# Shaping a minibinder against a sulfur carrier protein

The binder covered a surface of the molybdopterin synthase sulfur carrier subunit from Nocardioides where strands, a helix and the C-terminal tail met. The strands offered a tryptophan and leucines, the tail a proline and a phenylalanine, and polar residues lined the edges.

Target sequence: MNETEVIRVRYWAAARSAAGVAEETVAVPGPVSLTALREELLARHPDGRLGDVVKVCSVLVGDRPVSSGDPAEVVVRPGETVEFLPPFAGG

The starting binder, a helical protein of 63 residues: SKGLRAYFEKNKPIIDAILDYLDNGKAKSPEAEKMVSGFSKETLEENKEFIEELKEILKEEDQ

Structure prediction before any mutation:
């Protein structure tokens, strides 16, 4: 497995508190949807707090802000970083 | 990163309002006060820690 077969996830503020870690990696065989990524992260953190927080987070995939649209249409590729950020502007 | 910088700039008004409120006990204007009025003290302080980390990241990128 080469070095570009992981997605890095960073948690900030309330998301960091809910996850209990500042960051983690997810090994993937190829591109995944943001929805699939979120499901994997929630499976790793089964107490439910992370799920409630990430529903309202602002999200970056690489340098792209993710709209509040359909996360199933957002693709995350190995080697990219996903950031879960405070939703200051109502997100 | 360009993404984090854009996020910072988009949210600059509420970021400034949070910092001013925690530093001075009040925001600098009625508009800024409204921006922070819904946050608990604990939430404001958690966001301050995040804002300080974000500023450090962006400062290092400018080098």
């Amino acid at each position: 497995m080469n070095e570009t077969e992981v997605i890095r996830v960073r948690y900030w503020a309330a998301a960091r508190s809910a996850a209990g870690v500042a960051e983690e990696t997810v090994a993937v065989p190829g591109p995944v949807s943001l929805t699939a990524l979120r499901e994997e992260l929630l499976a790793r953190h089964p107490d439910g707090r992370l799920g409630d927080v990430v529903k309202v987070c602002s999200v970056l995939v690489g340098d792209r802000p993710v709209s509040s649209g359909d996360p199933a249409e957002v693709v995350v590729r190995p080697g990219e970083t996903v950031e879960f950020l405070p939703p200051f502007a109502g997100g | 990163s360009k993404g984090l910088r854009a996020y910072f700039e988009k949210n600059k008004p509420i970021i400034d309002a949070i910092l001013d409120y925690l530093d001075n006990g009040k925001a600098k204007s009625p508009e800024a006060e409204k921006m922070v009025s819904g946050f608990s003290k604990e939430t404001l302080e958690e966001n301050k820690e995040f804002i300080e980390e974000l500023k450090e990241i962006l400062k290092e990128e400018d080098q």

All structures and binding outcomes here came from computation, not measurement. Each variant was built on the best design so far, the incumbent, and compared with it. Mutations always refer to the binder.

## Around the target's tail

I15R placed an arginine in helix 1, where isoleucine had rested against target F88. Next to the incumbent, this variant was predicted to bind far worse. No reliable pose emerged, but a long, charged side chain probably suited the nonpolar surroundings of that ring poorly.

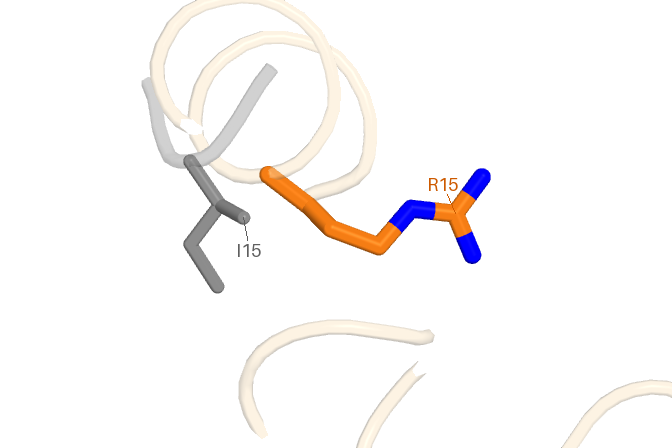
I15R, with the old binder laid onto the new pose and no target residue near enough to draw; close-ups show old side chains in gray, new ones in orange and target residues in blue. Each close-up shows one of several predicted models, with close polar atoms joined by dashes; a bond that most other predictions lack is treated as absent in the text.

N47L replaced a helix 3 asparagine that also lay against target F88. The computed verdict was favorable, and the mutation was kept. The leucine retained that contact and also reached target P86. Similar in size to asparagine but lacking its polar amide, it likely made a better partner for these nonpolar rings.

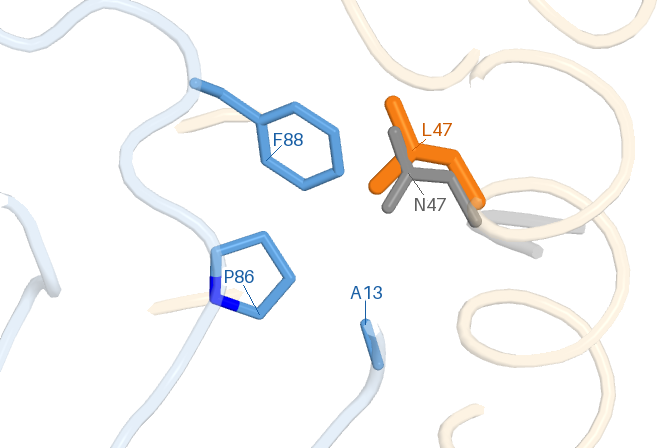
N47L beside target A13, P86 and F88.

The binder was next altered by F8Y, D16T and L22M in helix 1 and F39Y in a loop, all at positions without a persistent target contact. Its predicted grip tightened, and all four were carried forward. Only Y39 reached the target, grazing its F88, so the contacts did little to explain the gain, and no single mutation could be credited.

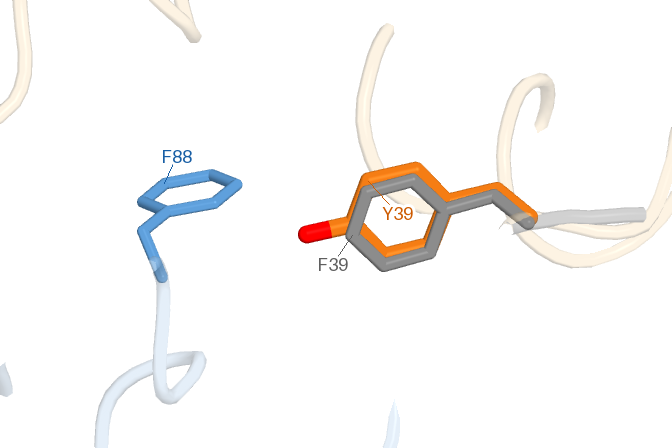
F39Y with target F88.

## The rim and the helices beyond it

K12R exchanged one positive residue for another at a helix 1 site with no lasting target contact. With this mutation, the binder was expected to bind about as before, and the incumbent stayed. Arginine did not engage the target either, which probably made the swap immaterial.

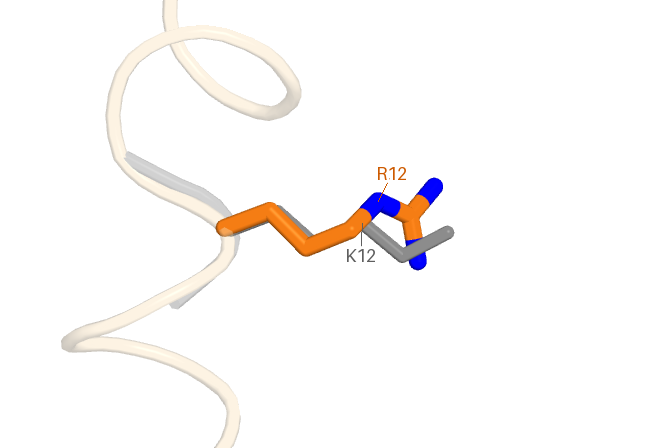
K12R, with no target residue close enough to draw.

K2M was examined at the start of helix 1, where lysine had leaned on target D63 and formed a backbone hydrogen bond with it. Predicted binding was enhanced, and this variant became the incumbent. Methionine only brushed target D63, so the contacts did not account for the improvement.

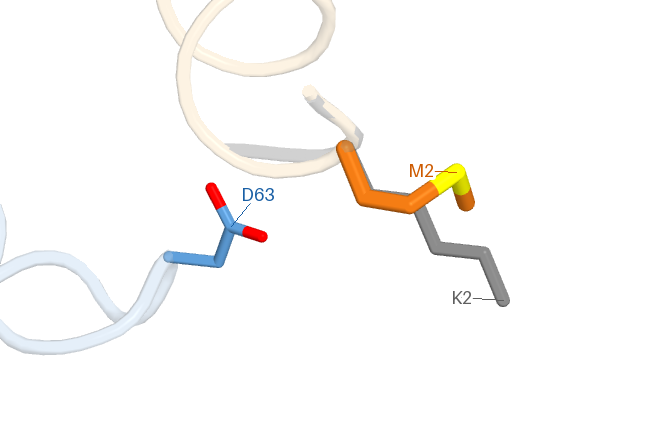
K2M with target D63.

K34R changed a helix 2 lysine that had no regular partner on the target. Modelled binding afterward was on par with the incumbent's, and the mutation was dropped. Arginine kept the charge and stayed off the interface. Elsewhere, binder E46 gained a contact with target A14, without evident benefit.

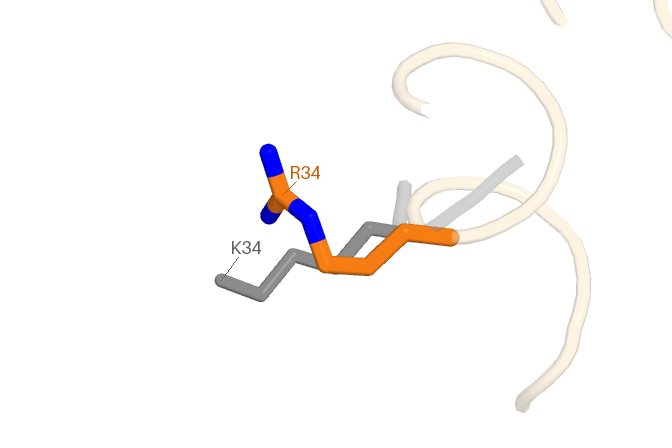
K34R, with no target residue within drawing range.

## The central face and its surroundings

S1K, G3R, Y39L and F50W came together. Binder S1 and the backbone of G3 had hydrogen-bonded to target D63, while Y39 by now bonded to the backbone of target F88. F50, in helix 3, had nestled among target W12, A13, L85, P86 and F88. Against the incumbent, the variant was predicted to bind far worse. It had no dependable pose. Tryptophan may have crowded the central site, though the other mutations could also have been responsible.

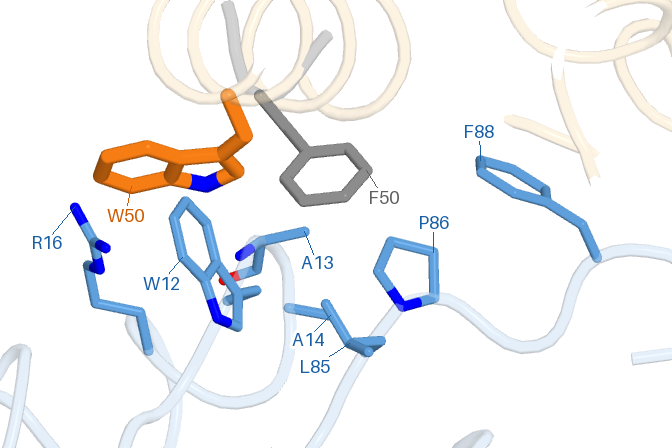
F50W among target W12, A13, L85, P86 and F88.

Y21L removed an aromatic ring from a helix 1 position with no sustained target contact. The computed verdict was neutral, so tyrosine remained. Leucine likewise found no partner, suggesting that the interface did not depend on this ring.

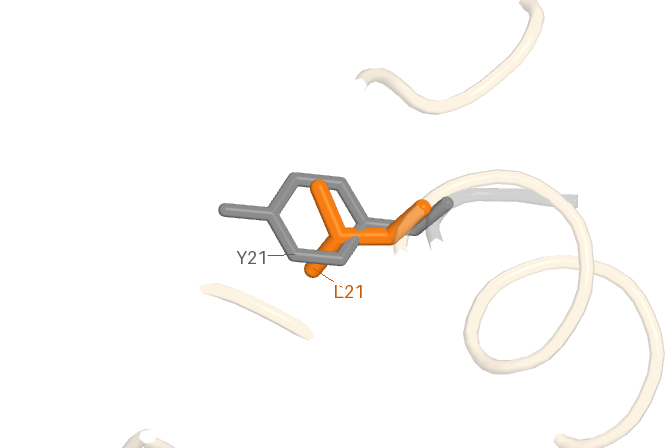
Y21L, with no target residue near enough to show.

The binder was then altered by S1H, L4V, Y7W and F50M. S1 had bonded to target D63, and F50 had filled the central site. In helix 1, L4 had touched target L60, E83 and L85, while Y7 had met target S58, L85 and F88 and hydrogen-bonded to the backbone of target P86. The predicted grip loosened greatly. W7 lacked that hydrogen bond, V4 lost target L85, and M50 kept only target W12 and P86. Binder I15 also left target F88. New contacts elsewhere, including binder L54 with target W12, apparently could not make up for these combined losses.

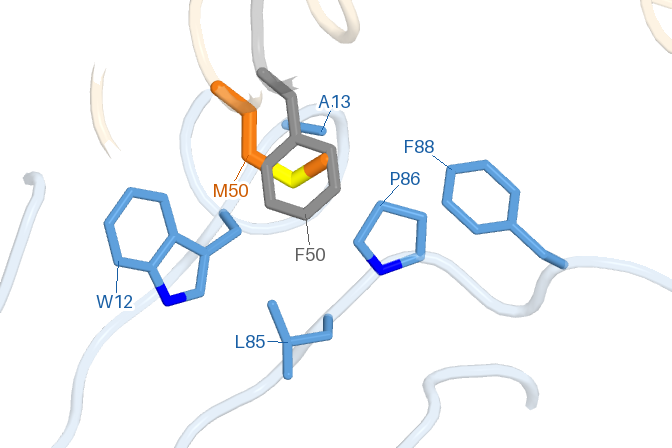
F50M with target W12, A13, L85, P86 and F88.

F50V changed only the phenylalanine that spanned the gap from target W12 to the tail. With valine in place, the binder was expected to bind far more loosely. V50 still touched target W12, A13 and P86 but not L85 or F88. Binder E46 lost its hydrogen bond to target S17, although the M2 backbone gained one to target D63. Valine was probably too short to bridge the site.

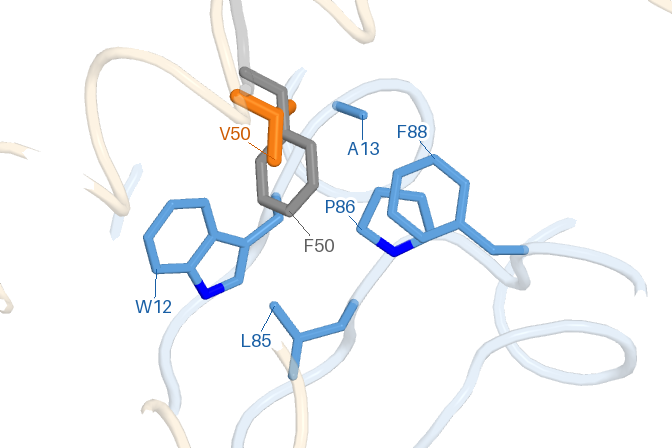
F50V with target W12, A13, L85, P86 and F88.

M2K and T16D restored two original residues, alongside N24K and I57T. M2 had grazed target D63, T16 and N24 had made no stable contact, and I57 in helix 3 had lain against target W12. Predicted binding was worse than the incumbent's. K2 regained its contacts with target D63 while S1 lost its bond there, and T57 still touched target W12. Undoing the helpful K2M plausibly contributed, but the mutations were not separated.

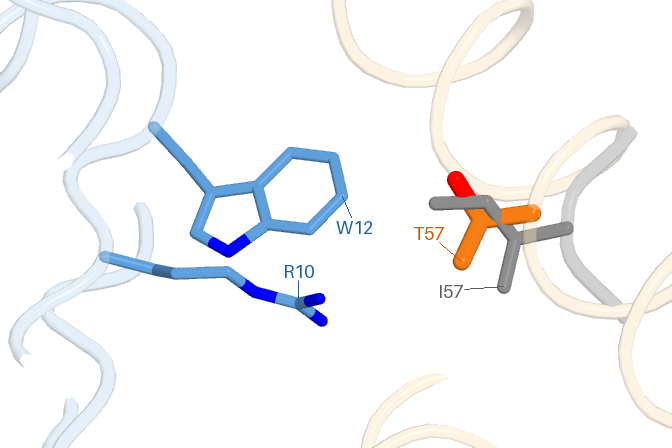
I57T near target R10 and W12.

L4H, Y7F, L47M and F50K changed both contacting helices. L4 and Y7 had covered the target's strands around L85, L47 had touched target P86 and F88, and F50 had occupied the center. Compared with the incumbent, this variant bound far worse in the prediction, and its pose differed. H4 and F7 now met target P65, M47 met target W12, and K50 lay against target L60 and G62, bonding to the latter's backbone. Polar side chains on a largely nonpolar face may have disfavored the original arrangement.

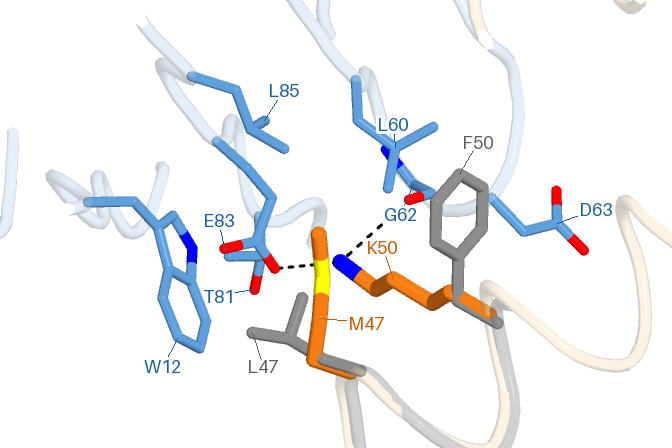
F50K and L47M, with the old binder laid onto the new pose, near target W12, L60, G62 and L85.

## Beside the target's aromatic rings

Y39W replaced the loop tyrosine that hydrogen-bonded to the backbone of target F88. The modelled verdict was unfavorable. Tryptophan rested against that residue but made no such bond, suggesting that a well-placed hydroxyl was worth more here than a larger ring.

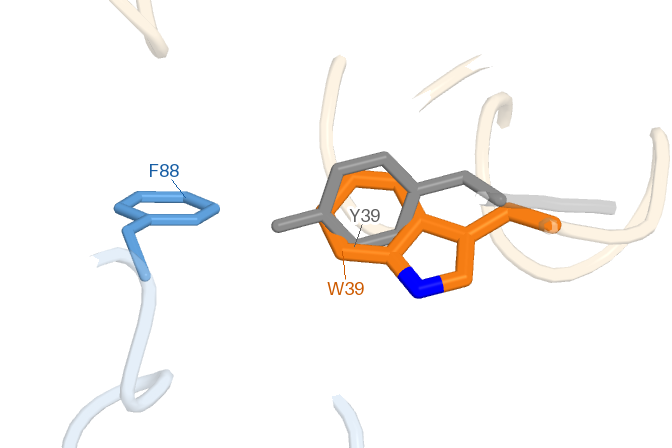
Y39W beside target F88.

I18N altered a helix 1 isoleucine that pressed against target F88. The binder's predicted grip became much looser. Asparagine scarcely reached the ring, and binder F50 lost contact with it too. A polar amide likely disrupted the hydrophobic pocket around target F88, the converse of N47L.

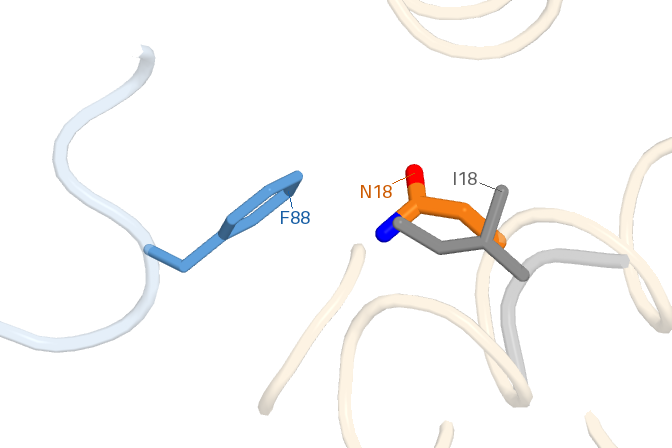
I18N beside target F88.

I57V trimmed a carbon from the side chain lying against target W12. With valine there, the binder was predicted to bind much as before, and isoleucine was retained. V57 only skimmed target W12, while the M2 backbone gained a hydrogen bond to target D63. This peripheral contact seemed to tolerate a small loss of bulk.

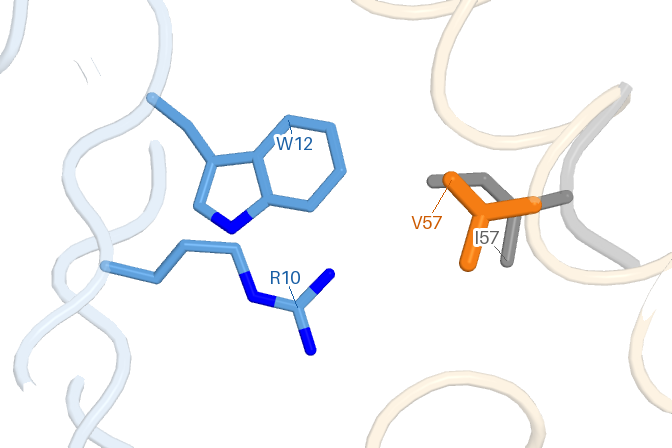
I57V near target R10 and W12.

## The target's helix and strands

M2Y, E46G, I51D and I57F were examined together. M2 had brushed target D63, E46 had touched target A13 and bonded to target S17, I51 had met target F88, and I57 had met target W12. Computed binding was greatly diminished. Y2 made a backbone bond to target D63, but G46 merely grazed target A13, D51 had no lasting contact, and F57 only brushed target R10. Binder L47, F50 and E53 also lost contacts, while Y39 and T43 gained some on the tail. A charge beside the pocket and a flexible glycine could both have unsettled helix 3.

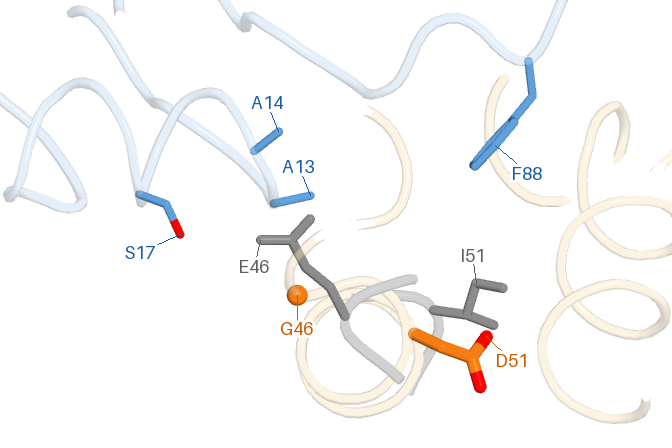
E46G and I51D with target A13, A14, S17 and F88.

L4Q, I14V, E46K and E53Q formed another variant. L4 had lain on the target's strands, I14 on target F88, and E46 by target A13 and S17. E53 had touched target W12 and formed a salt bridge with target R16. Predicted binding fell far below the incumbent's. V14 kept its contact, whereas Q4 hydrogen-bonded to target E83 but left both target leucines. K46 and Q53 made only glancing contacts, without the former hydrogen bond and salt bridge. Lost nonpolar packing and lost charge pairing may both have mattered.

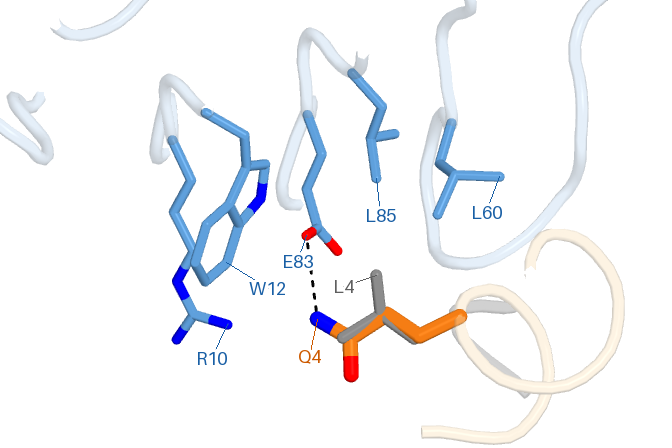
L4Q with target R10, W12, L60, E83 and L85.

G3H, L4R, Y7I and I14L all fell in helix 1. The G3 backbone had bonded to target D63, L4 and Y7 had covered the strands, and Y7 and I14 had touched target F88. Next to the incumbent, the variant was predicted to bind far worse. No trustworthy pose was available to explain why, though a charge at position 4 and the missing tyrosine ring were plausible causes.

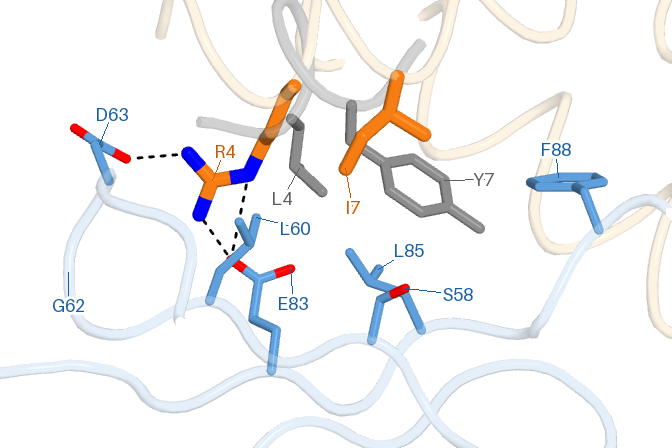
Y7I and L4R near target S58, L60, D63, E83, L85 and F88.

## The interface as a whole

The best design was the incumbent established by K2M, which also carried N47L, F8Y, D16T, L22M and F39Y. It was predicted to bind far better than the starting design, with a confidently modelled interface.

Final sequence: SMGLRAYYEKNKPIITAILDYMDNGKAKSPEAEKMVSGYSKETLEELKEFIEELKEILKEEDQ

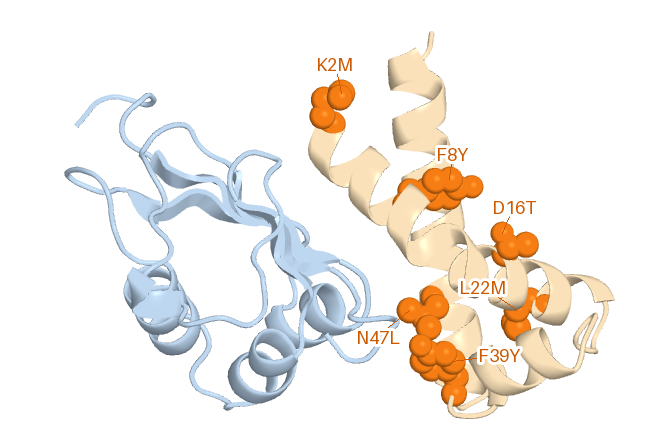
The final complex, with the target in pale blue, the binder in pale orange and side chains that differ from the start as orange spheres.

The predictions favored a largely hydrophobic pocket around target F88, with nonpolar side chains at binder positions 15, 18 and 47, joined by Y7, N11, I14 and I51. They also favored phenylalanine at position 50, reaching from target W12 to the tail, and tyrosine over tryptophan at position 39.

Support for other features was less direct, since they changed only in groups: binder L4 and Y7 on the strands, S1 and G3 bonding to target D63, and glutamates at 46 and 53 facing target S17 and R16. Methionine was preferred to lysine at position 2 for no clear structural reason, while the single swaps at 12, 21, 34 and 57 made little difference. Above all, the predictions favored avoiding new charged or polar side chains around target F88, and avoiding a smaller residue at binder position 50.